The binder covered a patch of strands and adjoining loops on a cyclophilin-like domain-containing protein from the Terrabacteria group. This surface was rich in aromatic side chains, with polar and charged residues among them. No binding was measured: all structures and outcomes here were computed by structure prediction.

Target sequence: MADTMRLMIGEKEVPVTWEDNPSVDALRTLCPLTIQMSMYGGFEQVGALGQNIVRDDKQTTTNYGDIVLYSGNQIVIFYGSNSWAYTKLGHVDLSQQDMRDLLGGGDVSITLQ

Starting binder, a 76-residue minibinder: QLRPLTRRERRRIRRILRRYLRRIGRLAARYPGNEEYQLMYQSAQDNFDLIRNARTDPDFRGYATVFYNRLVIPLQ

Predicted structure:
Amino acid sequence: MADTMRLMIGEKEVPVTWEDNPSVDALRTLCPLTIQMSMYGGFEQVGALGQNIVRDDKQTTTNYGDIVLYSGNQIVIFYGSNSWAYTKLGHVDLSQQDMRDLLGGGDVSITLQ
Amino acid sequence: QLRPLTRRERRRIRRILRRYLRRIGRLAARYPGNEEYQLMYQSAQDNFDLIRNARTDPDFRGYATVFYNRLVIPLQ
Repeated sequence: MADTMRLMIGEKEVPVTWEDNPSVDALRTLCPLTIQMSMYGGFEQVGALGQNIVRDDKQTTTNYGDIVLYSGNQIVIFYGSNSWAYTKLGHVDLSQQDMRDLLGGGDVSITLQ
Repeated sequence: QLRPLTRRERRRIRRILRRYLRRIGRLAARYPGNEEYQLMYQSAQDNFDLIRNARTDPDFRGYATVFYNRLVIPLQ
């Protein structure tokens, strides 16, 4: 079994550096997983996991590319920044312009596998 | 397609949202051992600063939307 979780945004695989924490471990057990995302606030897309997983929320000012867990049950991927209590999951290793191109033009689906 | 909010409309929205910031601040003060209230208040303070300093209509709307959905709705 591959130990690397892969992220598709729409049909594009993107490079991700994942955190090493229990929340990412829990997310791996749910793969393969497709999530419908919605644009939210102009900085992020948000999608429900459909269940709760372990969280360790910290006050976080996010950056483009960040992948976080909100409230234990929502995946959030940033193409901008805000500040809220999140559990960090990973970071998409693309430029800000690439992130805006992927996430800023309309709701997407994502796949973790 | 949304029209830009006016300065007066933004001021009114900030005034309304500040009431909820104060409300979570009072909850955090009353229950200092409640970790969720402490994180909510800290997050609300930081996000309200983003609302106050927003330079564009999309930024203002985005920050205000996060504040409304993650603080105001839960406190209602």

The binder's helix 2 lay across target Q59, N82, W84 and A85, while its helix 3 met target Y40, F43, E44, Y70, W84 and Y86. Each candidate was made from the best design so far and compared with it. All substitutions were in the binder.

The first candidate, Q42E, put a negative charge on a helix 2 residue that had rested against target Q59. Predicted stability was about the same, and the substitution was not kept. The model could not place this binder reliably, so the glutamate's contacts were unknown.

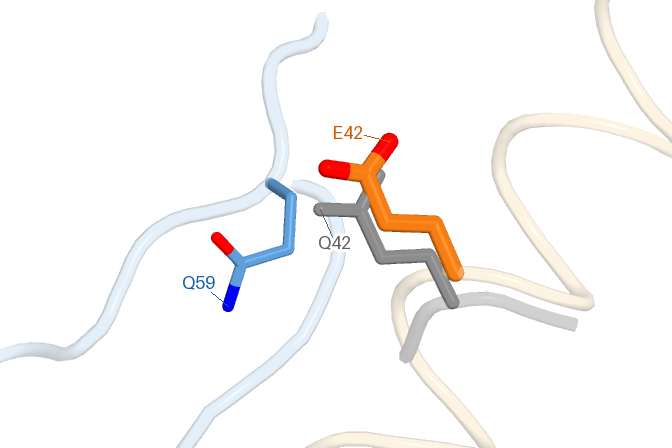
Q42E beside target Q59, with the old side chain in gray, the new one in orange and target residues in blue. Throughout, dashed lines are the polar contacts of just the one model drawn; the text counts only contacts that most of the models share.

N69Q lengthened a helix 3 side chain that had hydrogen-bonded to target Y40 and packed against it. No real change in stability was predicted, and the asparagine stayed. Glutamine kept the packing without the hydrogen bond, while binder V66 gained contact with target F43 and binder D59 lost it.

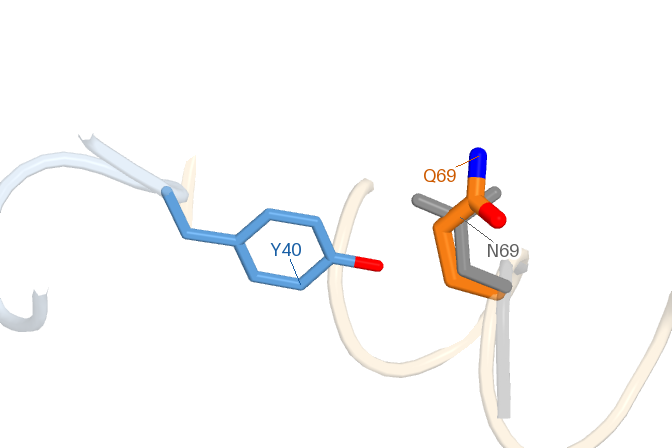
N69Q next to target Y40.

N69P replaced the same partner of target Y40 with proline. This was predicted to destabilize the complex and was dropped. No reliable pose emerged. Since glutamine had given up the hydrogen bond at little cost, the likelier problem was proline's disruption of the helical backbone.

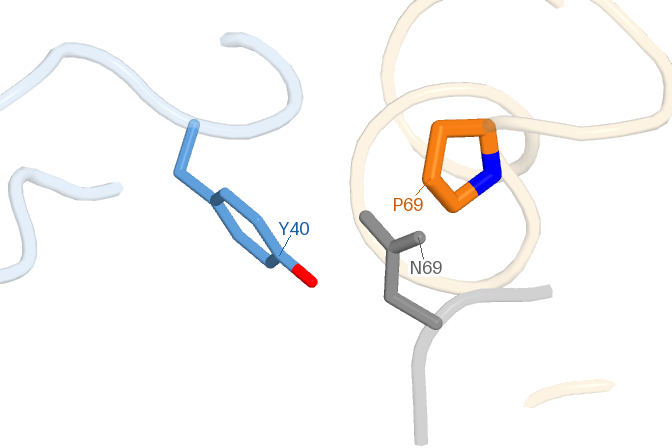
N69P near target Y40, overlaid on the earlier design's pose.

In helix 2, L39F enlarged a leucine that only grazed target D57, Q59 and A85. The complex was predicted to be about as stable as before, so the leucine remained. The ring packed against target D57, K58 and A85, but binder L50 and L71 lost contact with target N82 and W84, respectively, perhaps cancelling the gain.

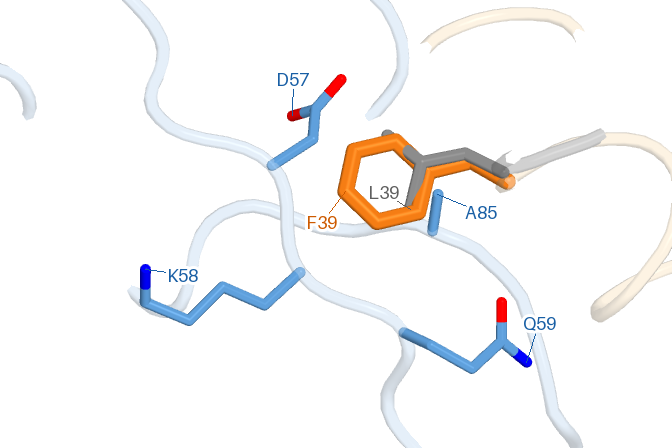
L39F with target D57, K58, Q59 and A85.

M40L+Q42E changed a methionine with no consistent target contact along with the glutamine beside target Q59. The pair was predicted to stabilize the complex and became the best design so far. L40 packed against target W84, and E42 still lay on Q59. Binder L39 settled against target K58 and Q59, while binder S43 lost its hydrogen bond to Q59. As Q42E alone had been neutral, the gain probably came from leucine meeting the tryptophan ring, alone or in concert with the glutamate.

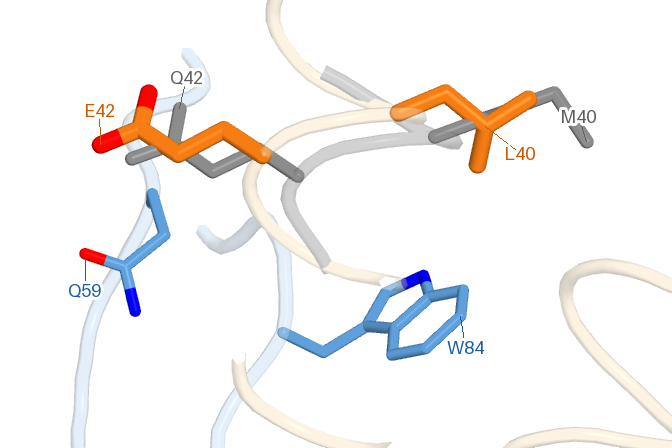
M40L+Q42E with target Q59 and W84.

L39F was then tried on this new background, where the leucine sat against target D57, K58, Q59 and A85. Here it was predicted to destabilize the complex, and it was set aside. The binder's placement was uncertain. A ring that had been tolerated at a loose contact may have been too bulky once the fit was closer.

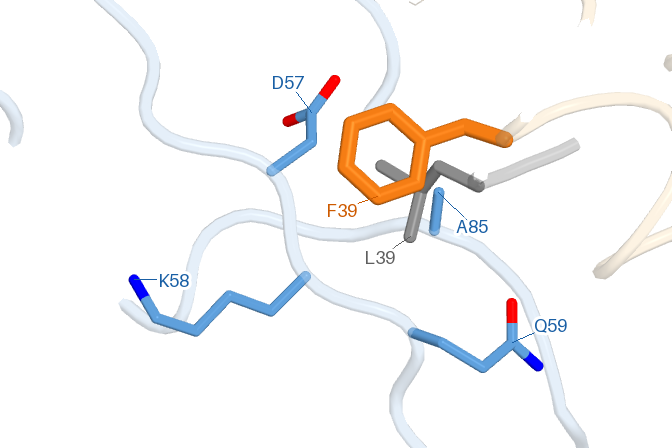
L39F on the new background, with target D57, K58, Q59 and A85.

N47L exchanged a helix 2 amide lying on target W84 for a nonpolar side chain of similar size. The model predicted a more stable complex, and the substitution was carried forward. Leucine kept the contact with W84, which binder A44 also gained and binder V66 lost. A hydrocarbon probably suited the indole ring better than an amide, which is costly to strip of water.

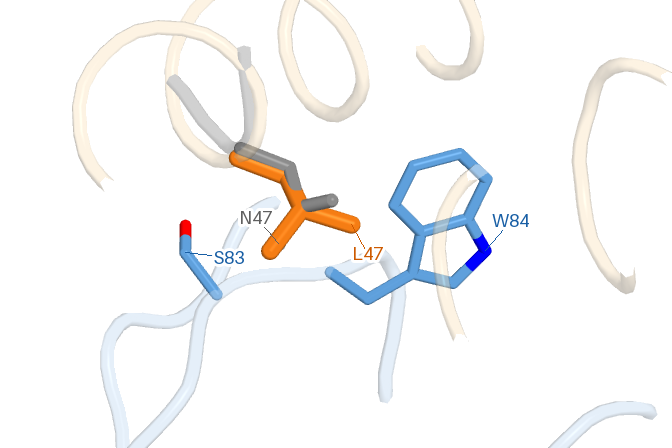
N47L beside target S83 and W84.

Y63W enlarged a helix 3 aromatic residue that packed against target F43 and N82. It was predicted to stabilize the complex and joined the best design so far. Tryptophan retained both contacts and added a hydrogen bond to the backbone of target S81. Its ring NH was likely well placed to reach that loop without sacrificing the packing.

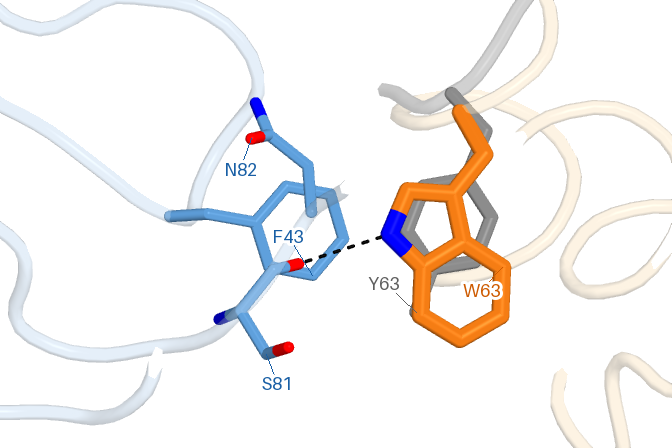
Y63W with target F43, S81 and N82.

L47R introduced a long, charged side chain where leucine rested on target W84. Strong destabilization was predicted, and the leucine was retained. There was no dependable pose to inspect. Arginine can stack on tryptophan, but here it may have been too long or too costly to bury.

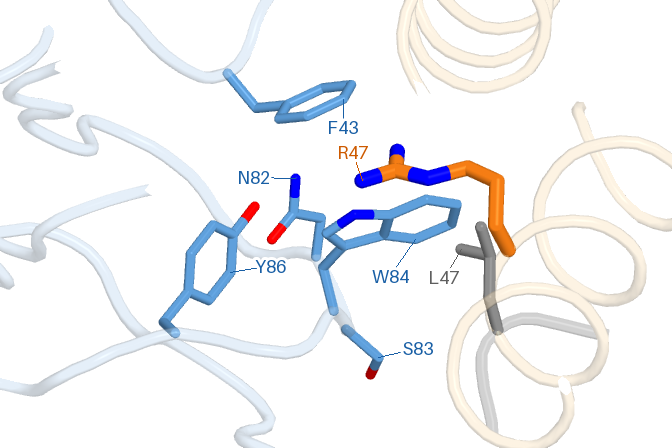
L47R among target F43, N82, S83, W84 and Y86.

L39H put a polar ring in place of the leucine contacting target D57, K58, Q59 and A85. This candidate was predicted to destabilize the complex severely and was discarded. Its pose was unresolved. Like phenylalanine, histidine may have been the wrong shape for the closer fit, with polarity as a further cost.

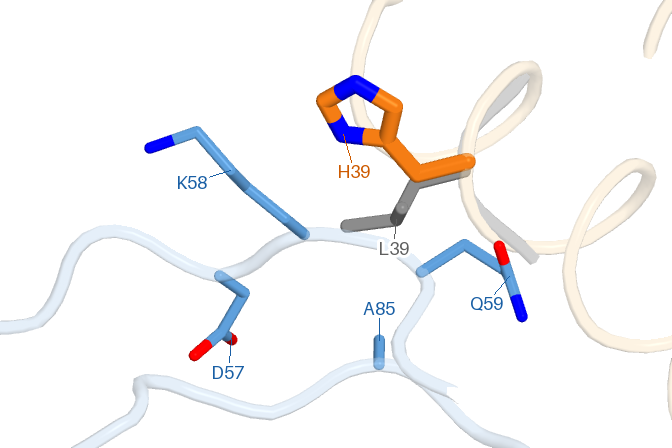
L39H with target D57, K58, Q59 and A85, overlaid on the earlier pose.

G62L added a side chain in helix 3, where glycine had just brushed target G41 and F43. The predicted result was a far less stable complex, so glycine stayed. The binder could not be positioned with confidence. The helix probably passed too close to the target here to admit a leucine.

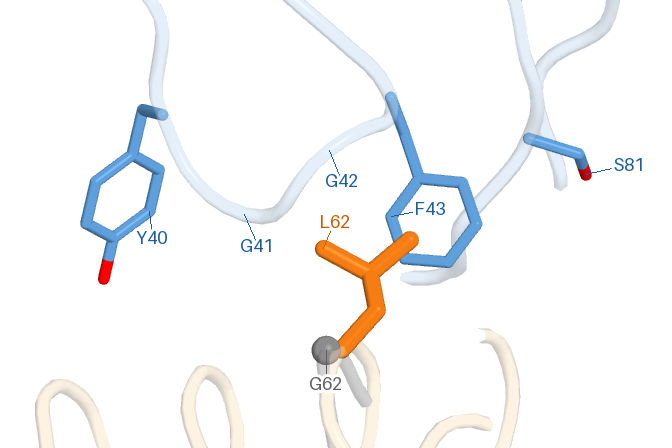
G62L overlaid on the earlier pose, near target Y40, G41, G42, F43 and S81.

L71V shortened a helix 3 residue that made only glancing contact with target W84. It was predicted to destabilize the complex greatly and was not adopted. No reliable pose was found, and so light a contact did not explain the loss. Valine, which branches close to the backbone, may have disturbed the binder's own helix or packing.

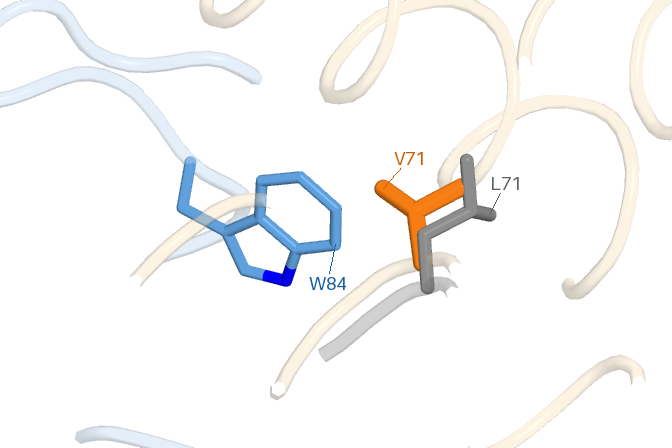
L71V near target W84, overlaid on the earlier pose.

N69D swapped the amide hydrogen-bonded to target Y40 for a carboxylate of nearly the same shape. A large stabilization of the complex was predicted, making this the best design so far. Aspartate kept the hydrogen bond and also packed against Y40. A charged acceptor at the same reach plausibly made a better partner for the tyrosine hydroxyl, although the contacts changed little for so large an effect.

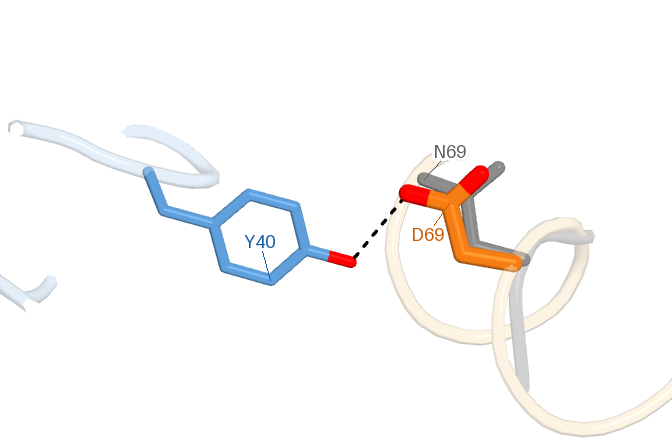
N69D next to target Y40.

R70Q removed a helix 3 arginine that formed a salt bridge with target E44, hydrogen-bonded to Y86 and packed against Y70 and W84. The substitution was predicted to destabilize the complex sharply and was left out. The model gave no trustworthy pose. Shorter and uncharged, glutamine could not form the salt bridge and probably could not span the aromatic cluster.

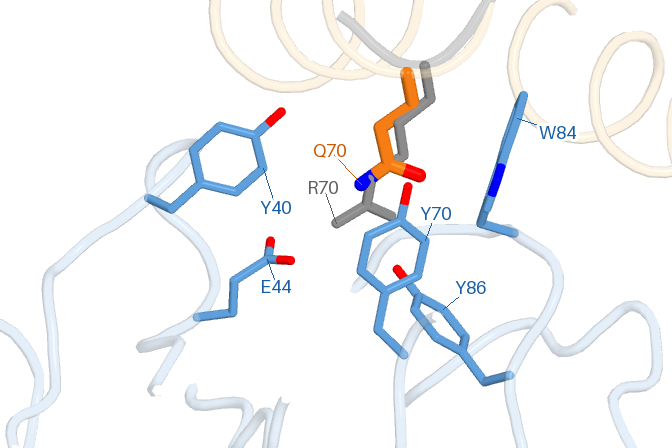
R70Q overlaid on the earlier pose, with target Y40, E44, Y70, W84 and Y86.

D46G deleted a helix 2 side chain that hydrogen-bonded to target Q59 and packed against it. This was predicted to stabilize the complex and was kept. Glycine scarcely reached target Q59 and S83, and binder L39 lost contact with Q59. However, binder L50 now packed against target S83, and binder R70 gained a hydrogen bond to target Y70. Removing the aspartate may have let the binder settle better or avoided burying a charge.

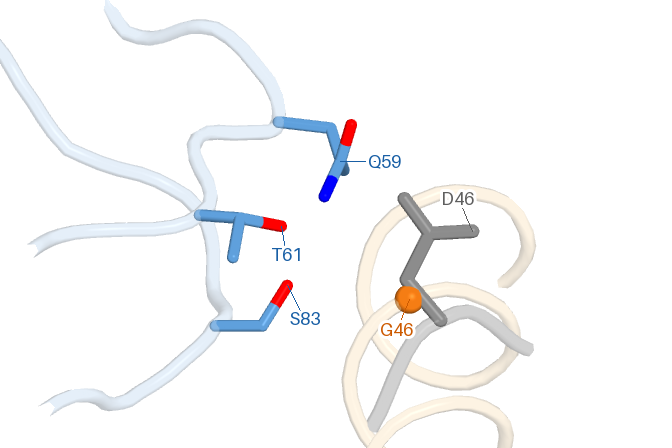
D46G with target Q59, T61 and S83.

S43L enlarged a helix 2 serine that lay against target W84 and hydrogen-bonded to the backbone of A85. A much less stable complex was predicted, and the serine remained. No pose could be assigned with confidence. Leucine lacked the hydroxyl for that bond and probably crowded the target strand.

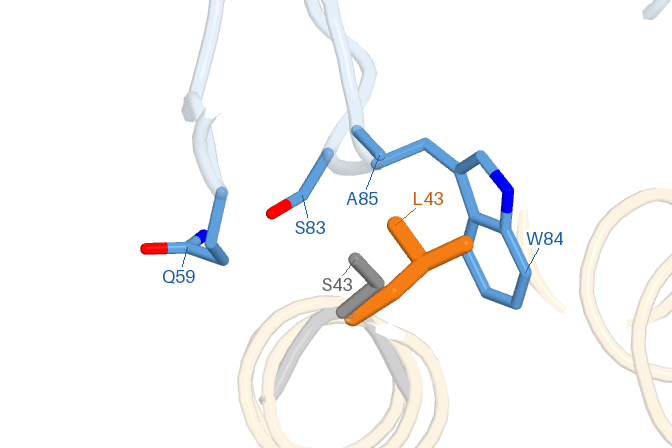
S43L overlaid on the earlier pose, with target Q59, S83, W84 and A85.

L47M placed a more flexible nonpolar side chain at the leucine touching target W84. Predicted stability was essentially unchanged, so leucine was kept. Methionine contacted both W84 and N82 on the target, and binder L39 regained Q59. The position seemed to need moderate nonpolar bulk more than one exact shape.

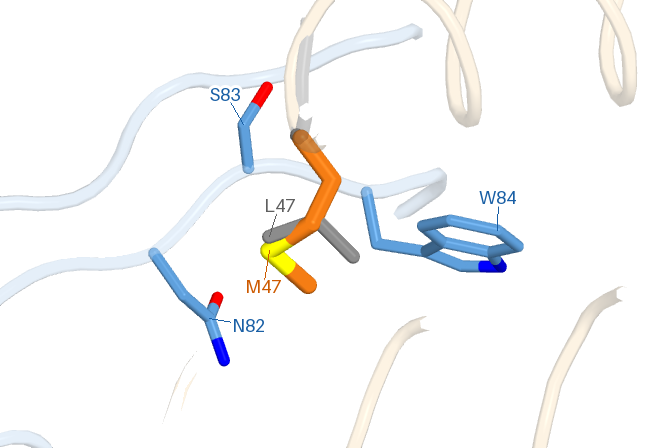
L47M beside target N82, S83 and W84.

L40Q+A44H made two helix 2 residues that packed against target W84 more polar. Together they were predicted to destabilize the complex strongly, and neither was kept. H44 still touched W84, but Q40 had no lasting target contact. Binder L39 lost target D57, binder L50 lost target S83, and binder R70 lost its hydrogen bond to target Y70. Reduced nonpolar cover, crowding by histidine or both could have been responsible.

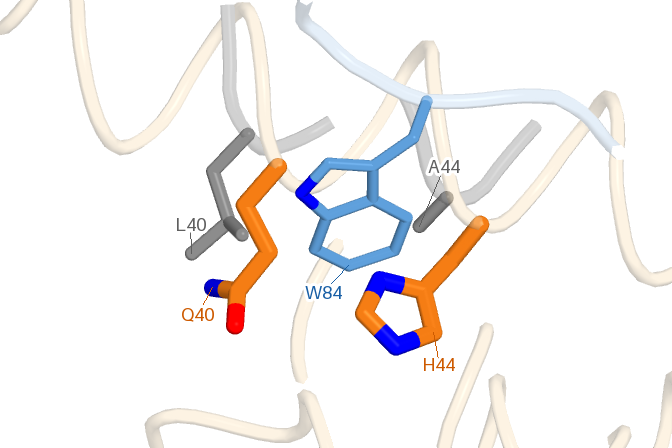
L40Q+A44H with target W84.

The best design overall carried M40L+Q42E+N47L+D46G+Y63W+N69D. Its interface was modelled with confidence, and the complex was predicted to be far more stable than the starting one.

Final binder: QLRPLTRRERRRIRRILRRYLRRIGRLAARYPGNEEYQLLYESAQGLFDLIRNARTDPDFRGWATVFYDRLVIPLQ

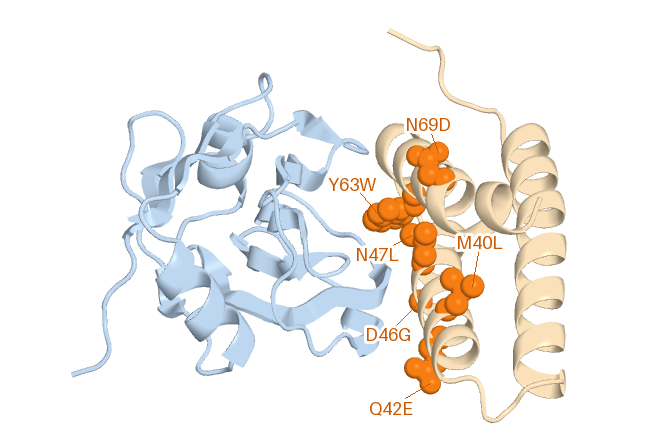
The final complex, with the target in pale blue, the binder in pale orange and side chains that differ from the start as orange spheres.

On helix 2, the predictions favored nonpolar cover for target W84, from L40, A44 and leucine or methionine at 47. They also favored a small hydrogen-bonding serine at 43 for the target A85 backbone, leucine at 39 against target D57, K58 and A85, and glycine over aspartate at 46. On helix 3, they favored W63 for target F43 and the S81 backbone, a short acidic side chain at 69 for target Y40, and R70 to bridge target E44 and the surrounding aromatics. The changes to avoid, by the same predictions, were added bulk at 43 or 62, rings at a closely fitted 39, arginine at 47, proline at 69, glutamine at 70, valine at 71, and polar residues at 40 and 44 together.